Fitting a nanobody to a DUF721 domain protein

A glutamate sits at the start of a strand, just past a short loop, with its negative charge close to the oily side chains of an isoleucine and a leucine. It belongs to our target, a DUF721 domain-containing protein from Thermodesulfobacteriota.

The target sequence, which may be one domain of the protein: MRQWKKIQEVLRAVIDISSAISTVMSRLKKLSDGHYVELLTFKKDRSIRIVKISDGELLVVESGYARERLQVAPDKLKTTLKKLIKKEFPRSNKLHLNFGEQPDS

The binder is a nanobody of 118 residues, and it starts as: QVQLQESGGGLVQAGGSLRLSCAGSGRLSDFYSVAWFRQAPGKEREFVSSIWKKDNITVYRDSVKGRFTIARDNAANAVYLQMNSLKPEDTAVYYCAARSTAFSASYWGQGTQVTVSS

In silico complex, binder last:
Amino acid sequence: MRQWKKIQEVLRAVIDISSAISTVMSRLKKLSDGHYVELLTFKKDRSIRIVKISDGELLVVESGYARERLQVAPDKLKTTLKKLIKKEFPRSNKLHLNFGEQPDS
Amino acid sequence: QVQLQESGGGLVQAGGSLRLSCAGSGRLSDFYSVAWFRQAPGKEREFVSSIWKKDNITVYRDSVKGRFTIARDNAANAVYLQMNSLKPEDTAVYYCAARSTAFSASYWGQGTQVTVSS
């Protein structure tokens, strides 16, 4: 039963870019393995998705000006997000916040 | 299918050391990551440490940083967890887990008991 997907759709929000990193860090603490937190531009044409593989393994998926997949250690996530937010969201004031279960690849 | 087997657990006094080994039926260096988890009675399984195929990046749970070291030995086809300065709160069954891709389910070993007496 995929109840979390429906919960993800209900919990979508728009947040100020100034809150993006703290919000992602806070949500990842309680996120189940195989789930993600995602930031998108207001037009939803660029995104940064953080997938929790496990407490010790994160995958950051950049989809915008660049398309990259980055293995990121938890203690390096904040620094990585600062760089990616500056790169992908240079003119954004607000971002969509999204959550969900990462599909099997 | 890959099979993993942990070894090296046992009973040790607080302040002591143990080295856990994880051996696999497939080449462990080809996995996206190999990790150690632990589970104490009545508690949820928790991450301890991992070593990644990419650049042999190592990750540690904060409570074990400086005391535990994860390492890969490709010649022996093994991943080790050197546990120093053991504390009673390190008592748990330790599991090795390997993930072939970022999105695949992990292969798990059977676990090895570590008991740290005061």
């Amino acid at each position: 039963m995929r109840q979390w997907k429906k919960i993800q759709e209900v919990l979508r929000a728009v947040i100020d870019i100034s809150s993006a990193i703290s919000t992602v860090m806070s949500r990842l603490k309680k996120l189940s393995d195989g789930h993600y937190v995602e930031l998108l531009t207001f037009k939803k044409d660029r995104s940064i998705r953080i997938v929790k593989i496990s407490d010790g393994e994160l995958l950051v998926v950049e989809s915008g000006y660049a398309r990259e997949r980055l293995q990121v250690a938890p203690d390096k996530l904040k620094t990585t997000l600062k760089k990616l937010i500056k790169k992908e969201f240079p003119r954004s004031n607000k971002l969509h916040l999204n959550f969900g279960e990462q599909p099997d690849s | 299918q890959v099979q993993l087997q942990e070894s090296g657990g046992g009973l040790v006094q607080a302040g002591g050391s143990l080295r856990l080994s994880c051996a696999g039926s497939g080449r462990l260096s080809d996995f996206y990551s190999v990790a150690w988890f632990r589970q104490a009675p009545g508690k949820e399984r928790e991450f301890v440490s991992s070593i990644w195929k990419k650049d042999n990046i190592t990750v540690y749970r904060d409570s074990v940083k400086g005391r535990f070291t994860i390492a890969r030995d490709n010649a022996a086809n093994a991943v080790y967890l050197q546990m120093n300065s053991l504390k009673p709160e390190d008592t748990a069954v330790y599991y090795c887990a390997a993930r072939s891709t970022a999105f695949s389910a992990s292969y798990w070993g059977q676990g090895t008991q570590v008991t740290v007496s005061s």

Residues are numbered sequentially along each chain, not by an antibody scheme, and CDR1, CDR2 and CDR3 are the nanobody's binding loops. Each trial edits the best design so far. All structures and binding effects here are computed rather than measured, so they may be mistaken.

Trial 1 makes R99S in CDR3, and the predicted consequence for complex formation is a loss. A long, positive side chain gives way to a small, neutral one. Neither the starting design nor this variant can be placed reliably on the target, so contacts cannot explain the result. The binder keeps Arg99.

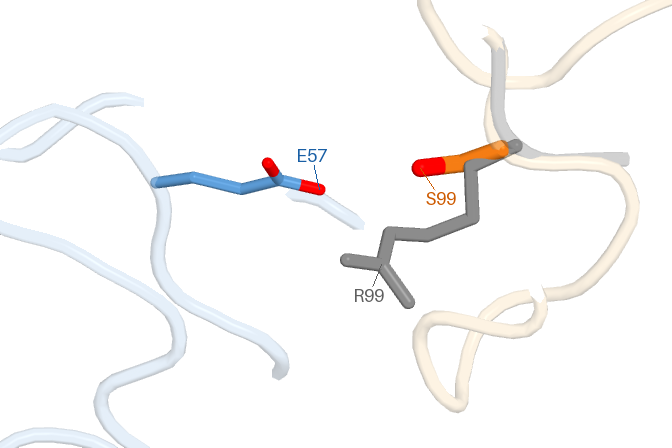
R99S near target Glu57, with the old binder laid onto the new pose, the old side chain in gray, the new one in orange and the target in blue. The close-ups each come from a single predicted structure, whose polar contacts are dashed; some don't hold up in repeat predictions, and the text doesn't count them.

Trial 2 combines W52L and V59S in CDR2 with R99F in CDR3. The modelled interaction loses strength against the starting design. Two hydrophobic side chains shrink and a charge becomes an aromatic ring, but the binder's position is again too uncertain to say which matters. All three edits are dropped.

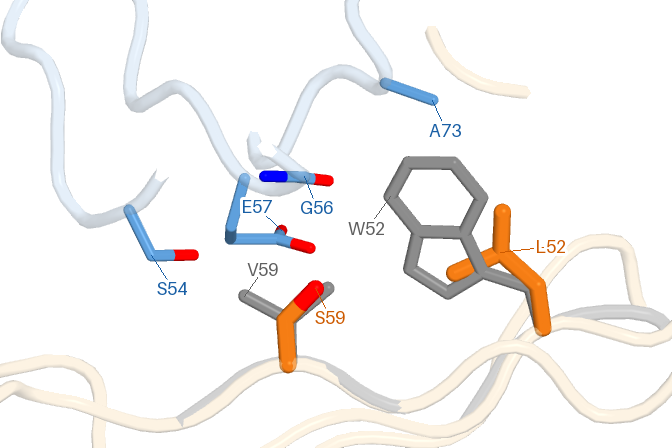
W52L and V59S near target Ser54, Gly56, Glu57 and Ala73, with the old binder laid onto the new pose.

Trial 3 sets A102P and S104R, both in CDR3, against the starting design, and predicted binding is stronger. The nanobody now has a definite place on the target. Its Pro102 rests against target Leu59, while its Arg104 forms salt bridges with target Glu101 and Asp104 and a hydrogen bond to the backbone of target Gln102. Proline may stiffen the loop, and arginine plausibly suits the target's acidic tail, though their contributions cannot be separated. Both edits are carried forward.

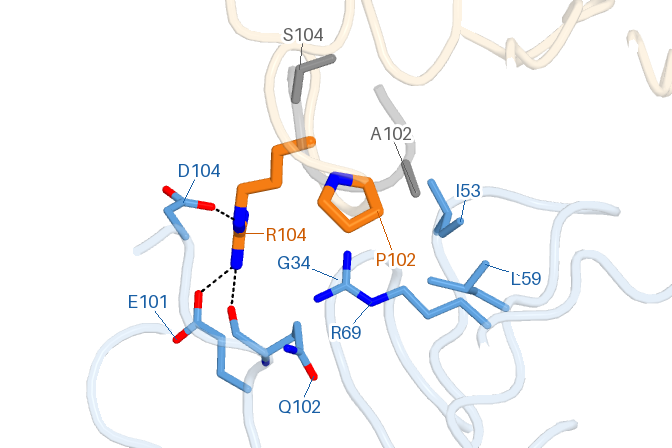
A102P and S104R among target residues including Leu59, Glu101, Gln102 and Asp104.

Trial 4 makes S50T in CDR2, and predicted binding goes down sharply. The binder's Ser50 just grazes target Glu57; with threonine there, the complex has no dependable arrangement. Threonine keeps the hydroxyl and adds only a methyl group, which suggests that this spot has very little spare room. Serine stays.

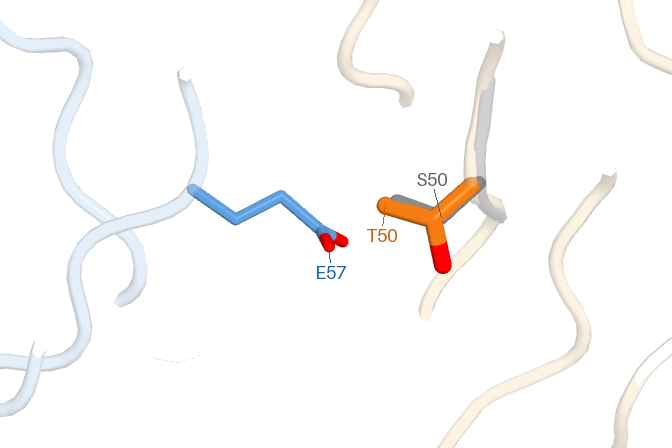
S50T beside target Glu57, with the variant laid onto the earlier design's pose.

Trial 5 pairs K54W in CDR2 with R99I in CDR3, and the computed effect on complex formation is a large loss. The binder's Lys54 has no consistent partner, whereas its Arg99 forms a salt bridge with target Glu57. Isoleucine cannot replace that charge, which is the likelier reason the variant finds no settled position, although the bulky tryptophan may contribute. Neither edit is kept.

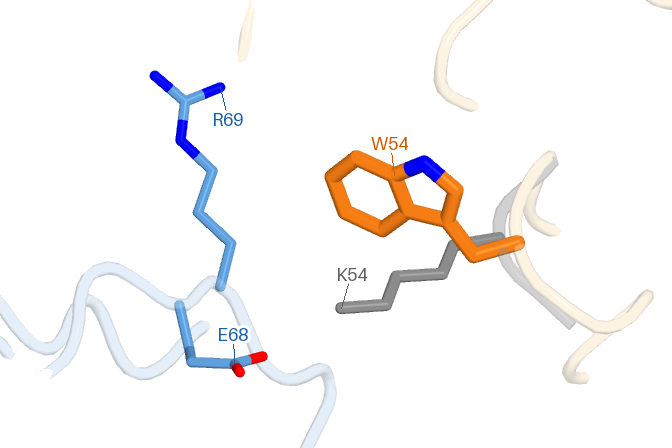
K54W near target Glu68 and Arg69, with the variant laid onto the earlier design's pose.

Trial 6 makes S50Q in CDR2 and F103N in CDR3. The predicted interaction loses a great deal of strength against the best design so far. The binder's Phe103 lies against target Val51, Leu59 and Gln102, a largely hydrophobic patch that a small polar amide would probably cover poorly. Glutamine also adds bulk beside target Glu57. The variant cannot be placed with confidence and is discarded.

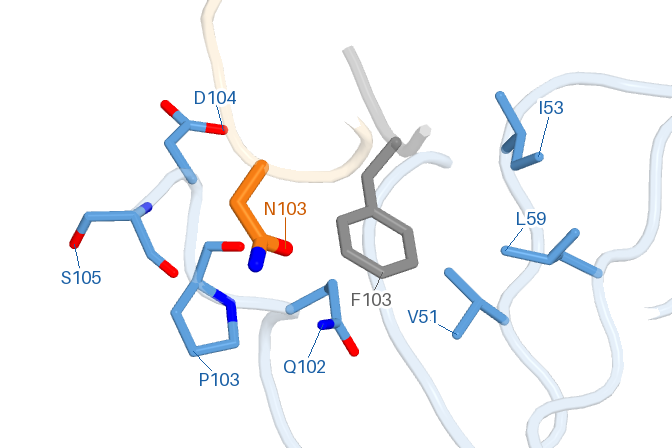
F103N near target Val51, Ile53, Leu59 and Gln102, overlaid on the earlier design's pose.

Trial 7 repeats S50Q, now with F103Y. Compared with the best design so far, predicted binding is far weaker. Tyrosine preserves the aromatic ring, yet the binder's position is again unresolved. The shared S50Q could account for both results, but both replacements for Phe103 also bring a polar group to an oily surface. These edits are dropped too.

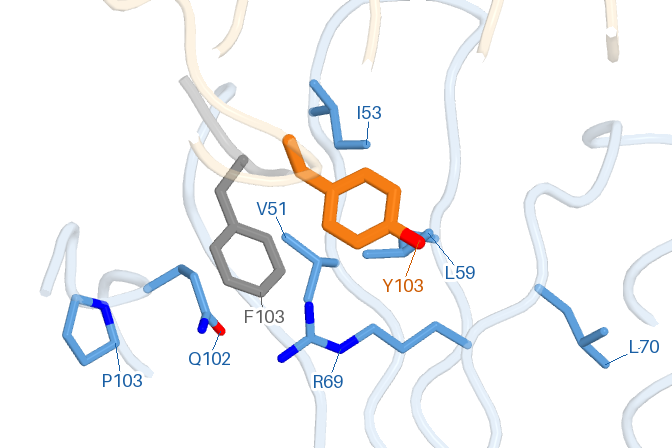
F103Y near target Val51, Ile53, Leu59 and Arg69, overlaid on the earlier design's pose.

Trial 8 brings V59Y in CDR2 together with F103L and A105V in CDR3, and predicted binding goes up. Where the binder's Val59 meets only target Gly56, the larger Tyr59 spreads across Glu57, Gln71, Val72 and Ala73. The binder's Leu103 stays against target Gln102, trades Val51 and Leu59 for Ile53 and Asp104, and makes a backbone hydrogen bond to that aspartate. Its Val105, like the alanine before it, makes no lasting contact.

The neighbors adjust as well. The binder's Thr101 gains a hydrogen bond to target Asp104, and its Arg104 exchanges a salt bridge with that residue for a backbone hydrogen bond. Tyrosine's wider reach and the reseated CDR3 may both help. All three edits are carried forward.

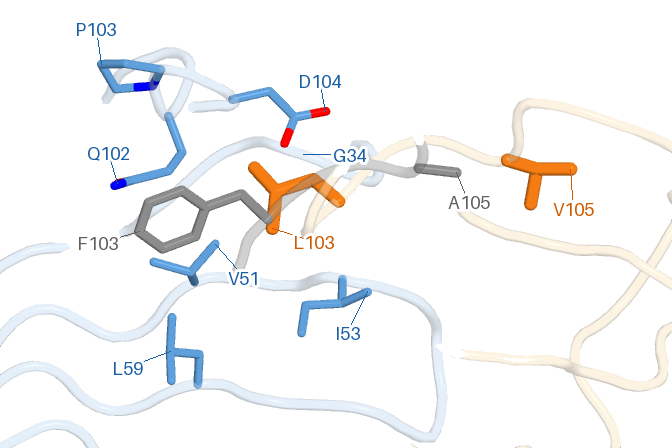
F103L and A105V with target residues including Val51, Ile53, Leu59, Gln102 and Asp104.

Trial 9 makes S50K in CDR2 with R99H and L103K in CDR3, and the expected result for complex formation is a large loss. In the best design so far, target Glu57 takes both a hydrogen bond from the binder's Ser50 and a salt bridge from its Arg99. The edits replace both partners and put a charge where leucine covers target Ile53. No reliable complex emerges, so simply offering lysines to an acidic site does not seem to be enough. None of the edits is kept.

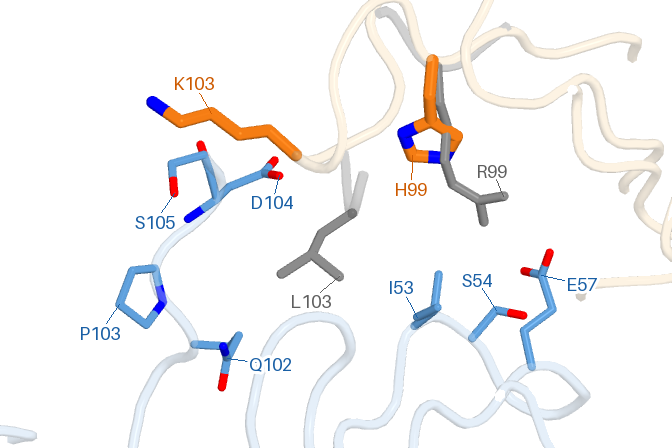
L103K and R99H near target Ile53, Glu57, Gln102 and Asp104, overlaid on the earlier design's pose.

Trial 10 stays within CDR3, with R99S, P102R and L103M. The modelled interaction is much weaker than that of the best design so far, and its geometry becomes uncertain. Serine gives up the salt bridge to target Glu57. The binder's Pro102 only brushes target Ile53, Asp104 and Ser105, but it may shape the loop, and methionine is more flexible than the leucine it replaces. Any of these could matter, and all are dropped.

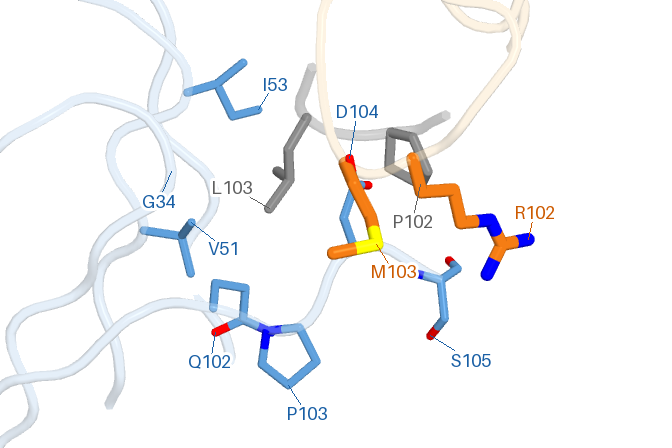
L103M and P102R near target Val51, Ile53, Gln102 and Asp104, overlaid on the earlier design's pose.

Trial 11 tests S50Q and P102Y against the best design so far, and predicted binding is weaker. The binder's Gln50 still hydrogen bonds to target Glu57 and adds a bond to Gln71. Its Tyr102 reaches target Leu59, Arg69 and Gln102, hydrogen bonding to the last. But the whole nanobody shifts: its Trp52 loses target Ile53 and Glu57, and its framework Glu46 comes near the like charge of target Asp55. The local gains seem to be outweighed elsewhere, and neither edit is kept.

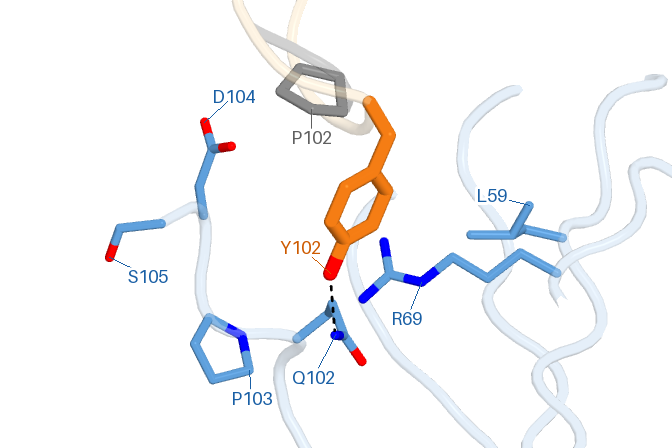
P102Y with target residues including Leu59, Arg69 and Gln102.

Trial 12 makes S50N and I57Q in CDR2, and computed binding falls steeply. The binder's Asn50 bonds to the backbone of target Gly56 instead of to Glu57, and its Gln57 loses the faint contact that isoleucine has with target Gln71. The nanobody moves again, and target Glu57 gains a bond from binder Ser33 but loses its contacts with binder Phe47 and Trp52. Disturbing this cluster may be the cost. The variant is discarded.

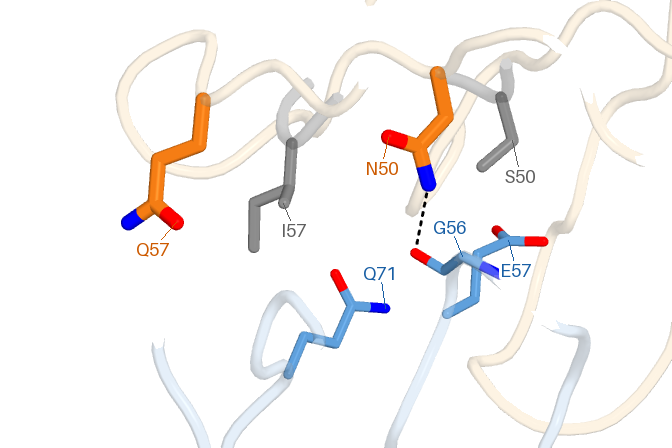
S50N and I57Q with target Gly56, Glu57 and Gln71.

Trial 13 combines R99N, T101A and P102H in CDR3, and the predicted consequence for the complex is a large loss. The edits remove the salt bridge to target Glu57, the hydroxyl that bonds to target Asp104, and proline's rigid ring. The variant has no clear position from which to apportion the damage, and the best design so far stands.

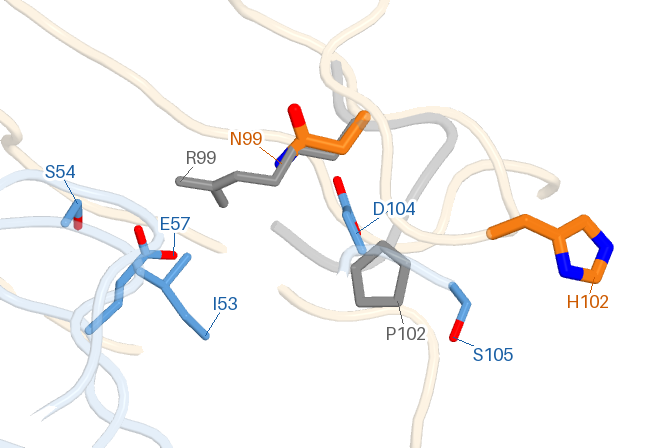
R99N and P102H near target Ile53, Glu57 and Asp104, overlaid on the earlier design's pose.

Trial 14 makes a single edit in CDR2, W52N. The modelled interaction gains a great deal of strength over the best design so far. The binder's Trp52 lies against target Ile53 and Gln71 and hydrogen bonds to Glu57, whereas Asn52 simply hydrogen bonds to Gln71. Around it, the binder's Tyr32 in CDR1 now leans on and hydrogen bonds to target Gln71, and its Pro102 settles onto target Ile53. Binder Leu103 and Arg104 give up their backbone bonds to target Asp104.

An amide is a natural partner for glutamine, and removing the large ring plausibly lets the neighboring loops fit better. Leucine at this position in trial 2 comes with other edits on a different background, so it says little about size alone. W52N is carried forward.

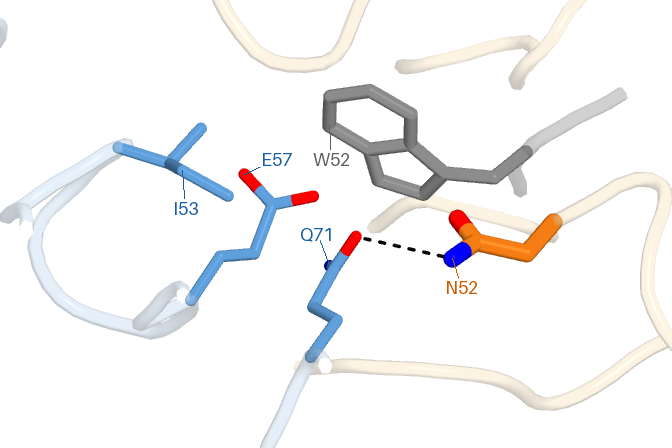
W52N with target Ile53, Glu57 and Gln71.

Trial 15 edits each loop, with Y32Q, S50M and T101K. Against the best design so far, predicted binding is far weaker. The binder loses the ring that lies on target Gln71 and the hydroxyl that bonds to target Glu57, while a long lysine replaces the threonine beside target Ser105. With no trustworthy model of the complex, no single edit can be blamed. All are dropped.

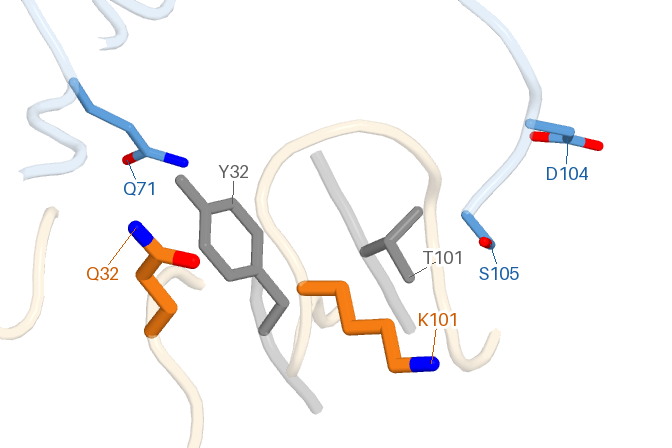
Y32Q and T101K near target Gln71, Asp104 and Ser105, overlaid on the earlier design's pose.

Trial 16 makes N52S and Y59R in CDR2, and predicted binding goes down. The binder's Ser52 scarcely reaches target Gln71, and its Tyr32 loses hold of that residue too. Its Arg59 keeps tyrosine's contacts with target Glu57 and Ala73 and the hydrogen bond to the Gln71 backbone, but no longer lies against Gln71 or Val72. Although binder Ile57 moves in, the grip around target Gln71 appears looser. Neither edit is kept.

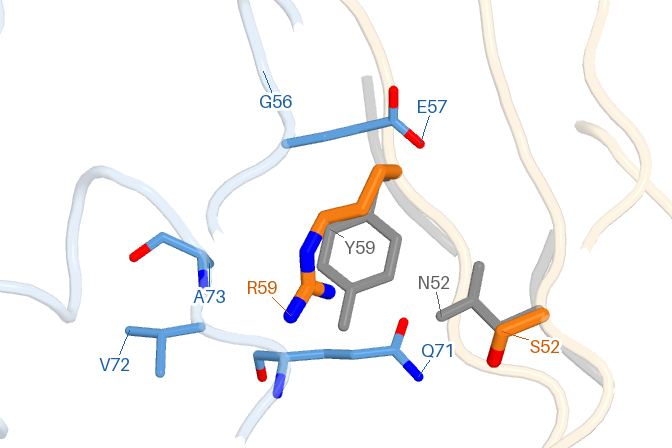
Y59R and N52S with target Gly56, Glu57, Gln71, Val72 and Ala73.

The best design overall comes from trial 14. It carries W52N, V59Y, A102P, F103L, S104R and A105V, has a confidently modelled interface, and is predicted to bind far better than the start.

Its sequence: QVQLQESGGGLVQAGGSLRLSCAGSGRLSDFYSVAWFRQAPGKEREFVSSINKKDNITYYRDSVKGRFTIARDNAANAVYLQMNSLKPEDTAVYYCAARSTPLRVSYWGQGTQVTVSS

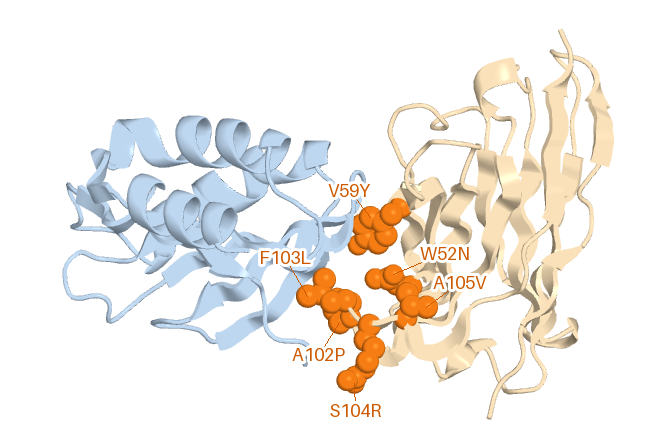
The whole final complex, with the target in pale blue, the binder in pale orange and the side chains that differ from the start as orange spheres.

So what does this target want from a binder? At target Glu57, the predictions favor a salt bridge from binder Arg99 and a hydrogen bond from the small Ser50. At target Gln71, they favor a compact amide, binder Asn52, flanked by Tyr32 and Tyr59, whose side chains offer both flat surfaces and hydrogen bonding. The nanobody's framework adds two contacts that no trial tests: Phe47 against target Ser54, Gly56 and Glu57, and Lys65 in a salt bridge with target Asp75.

In CDR3, the predictions favor nonpolar Pro102 and Leu103 over the target's Val51, Ile53 and Leu59, with binder Thr101 and Arg104 resting against target Ser105 and Asp104 respectively. These positions only ever change alongside others, so the evidence supports the combination more than any one member.

The predictions argue against anything larger than serine at binder position 50, against giving up Arg99, and against tryptophan's bulk at position 52. More tentatively, they disfavor polar or charged side chains at position 103, and any edit that buys new contacts by pushing the rest of the nanobody out of place.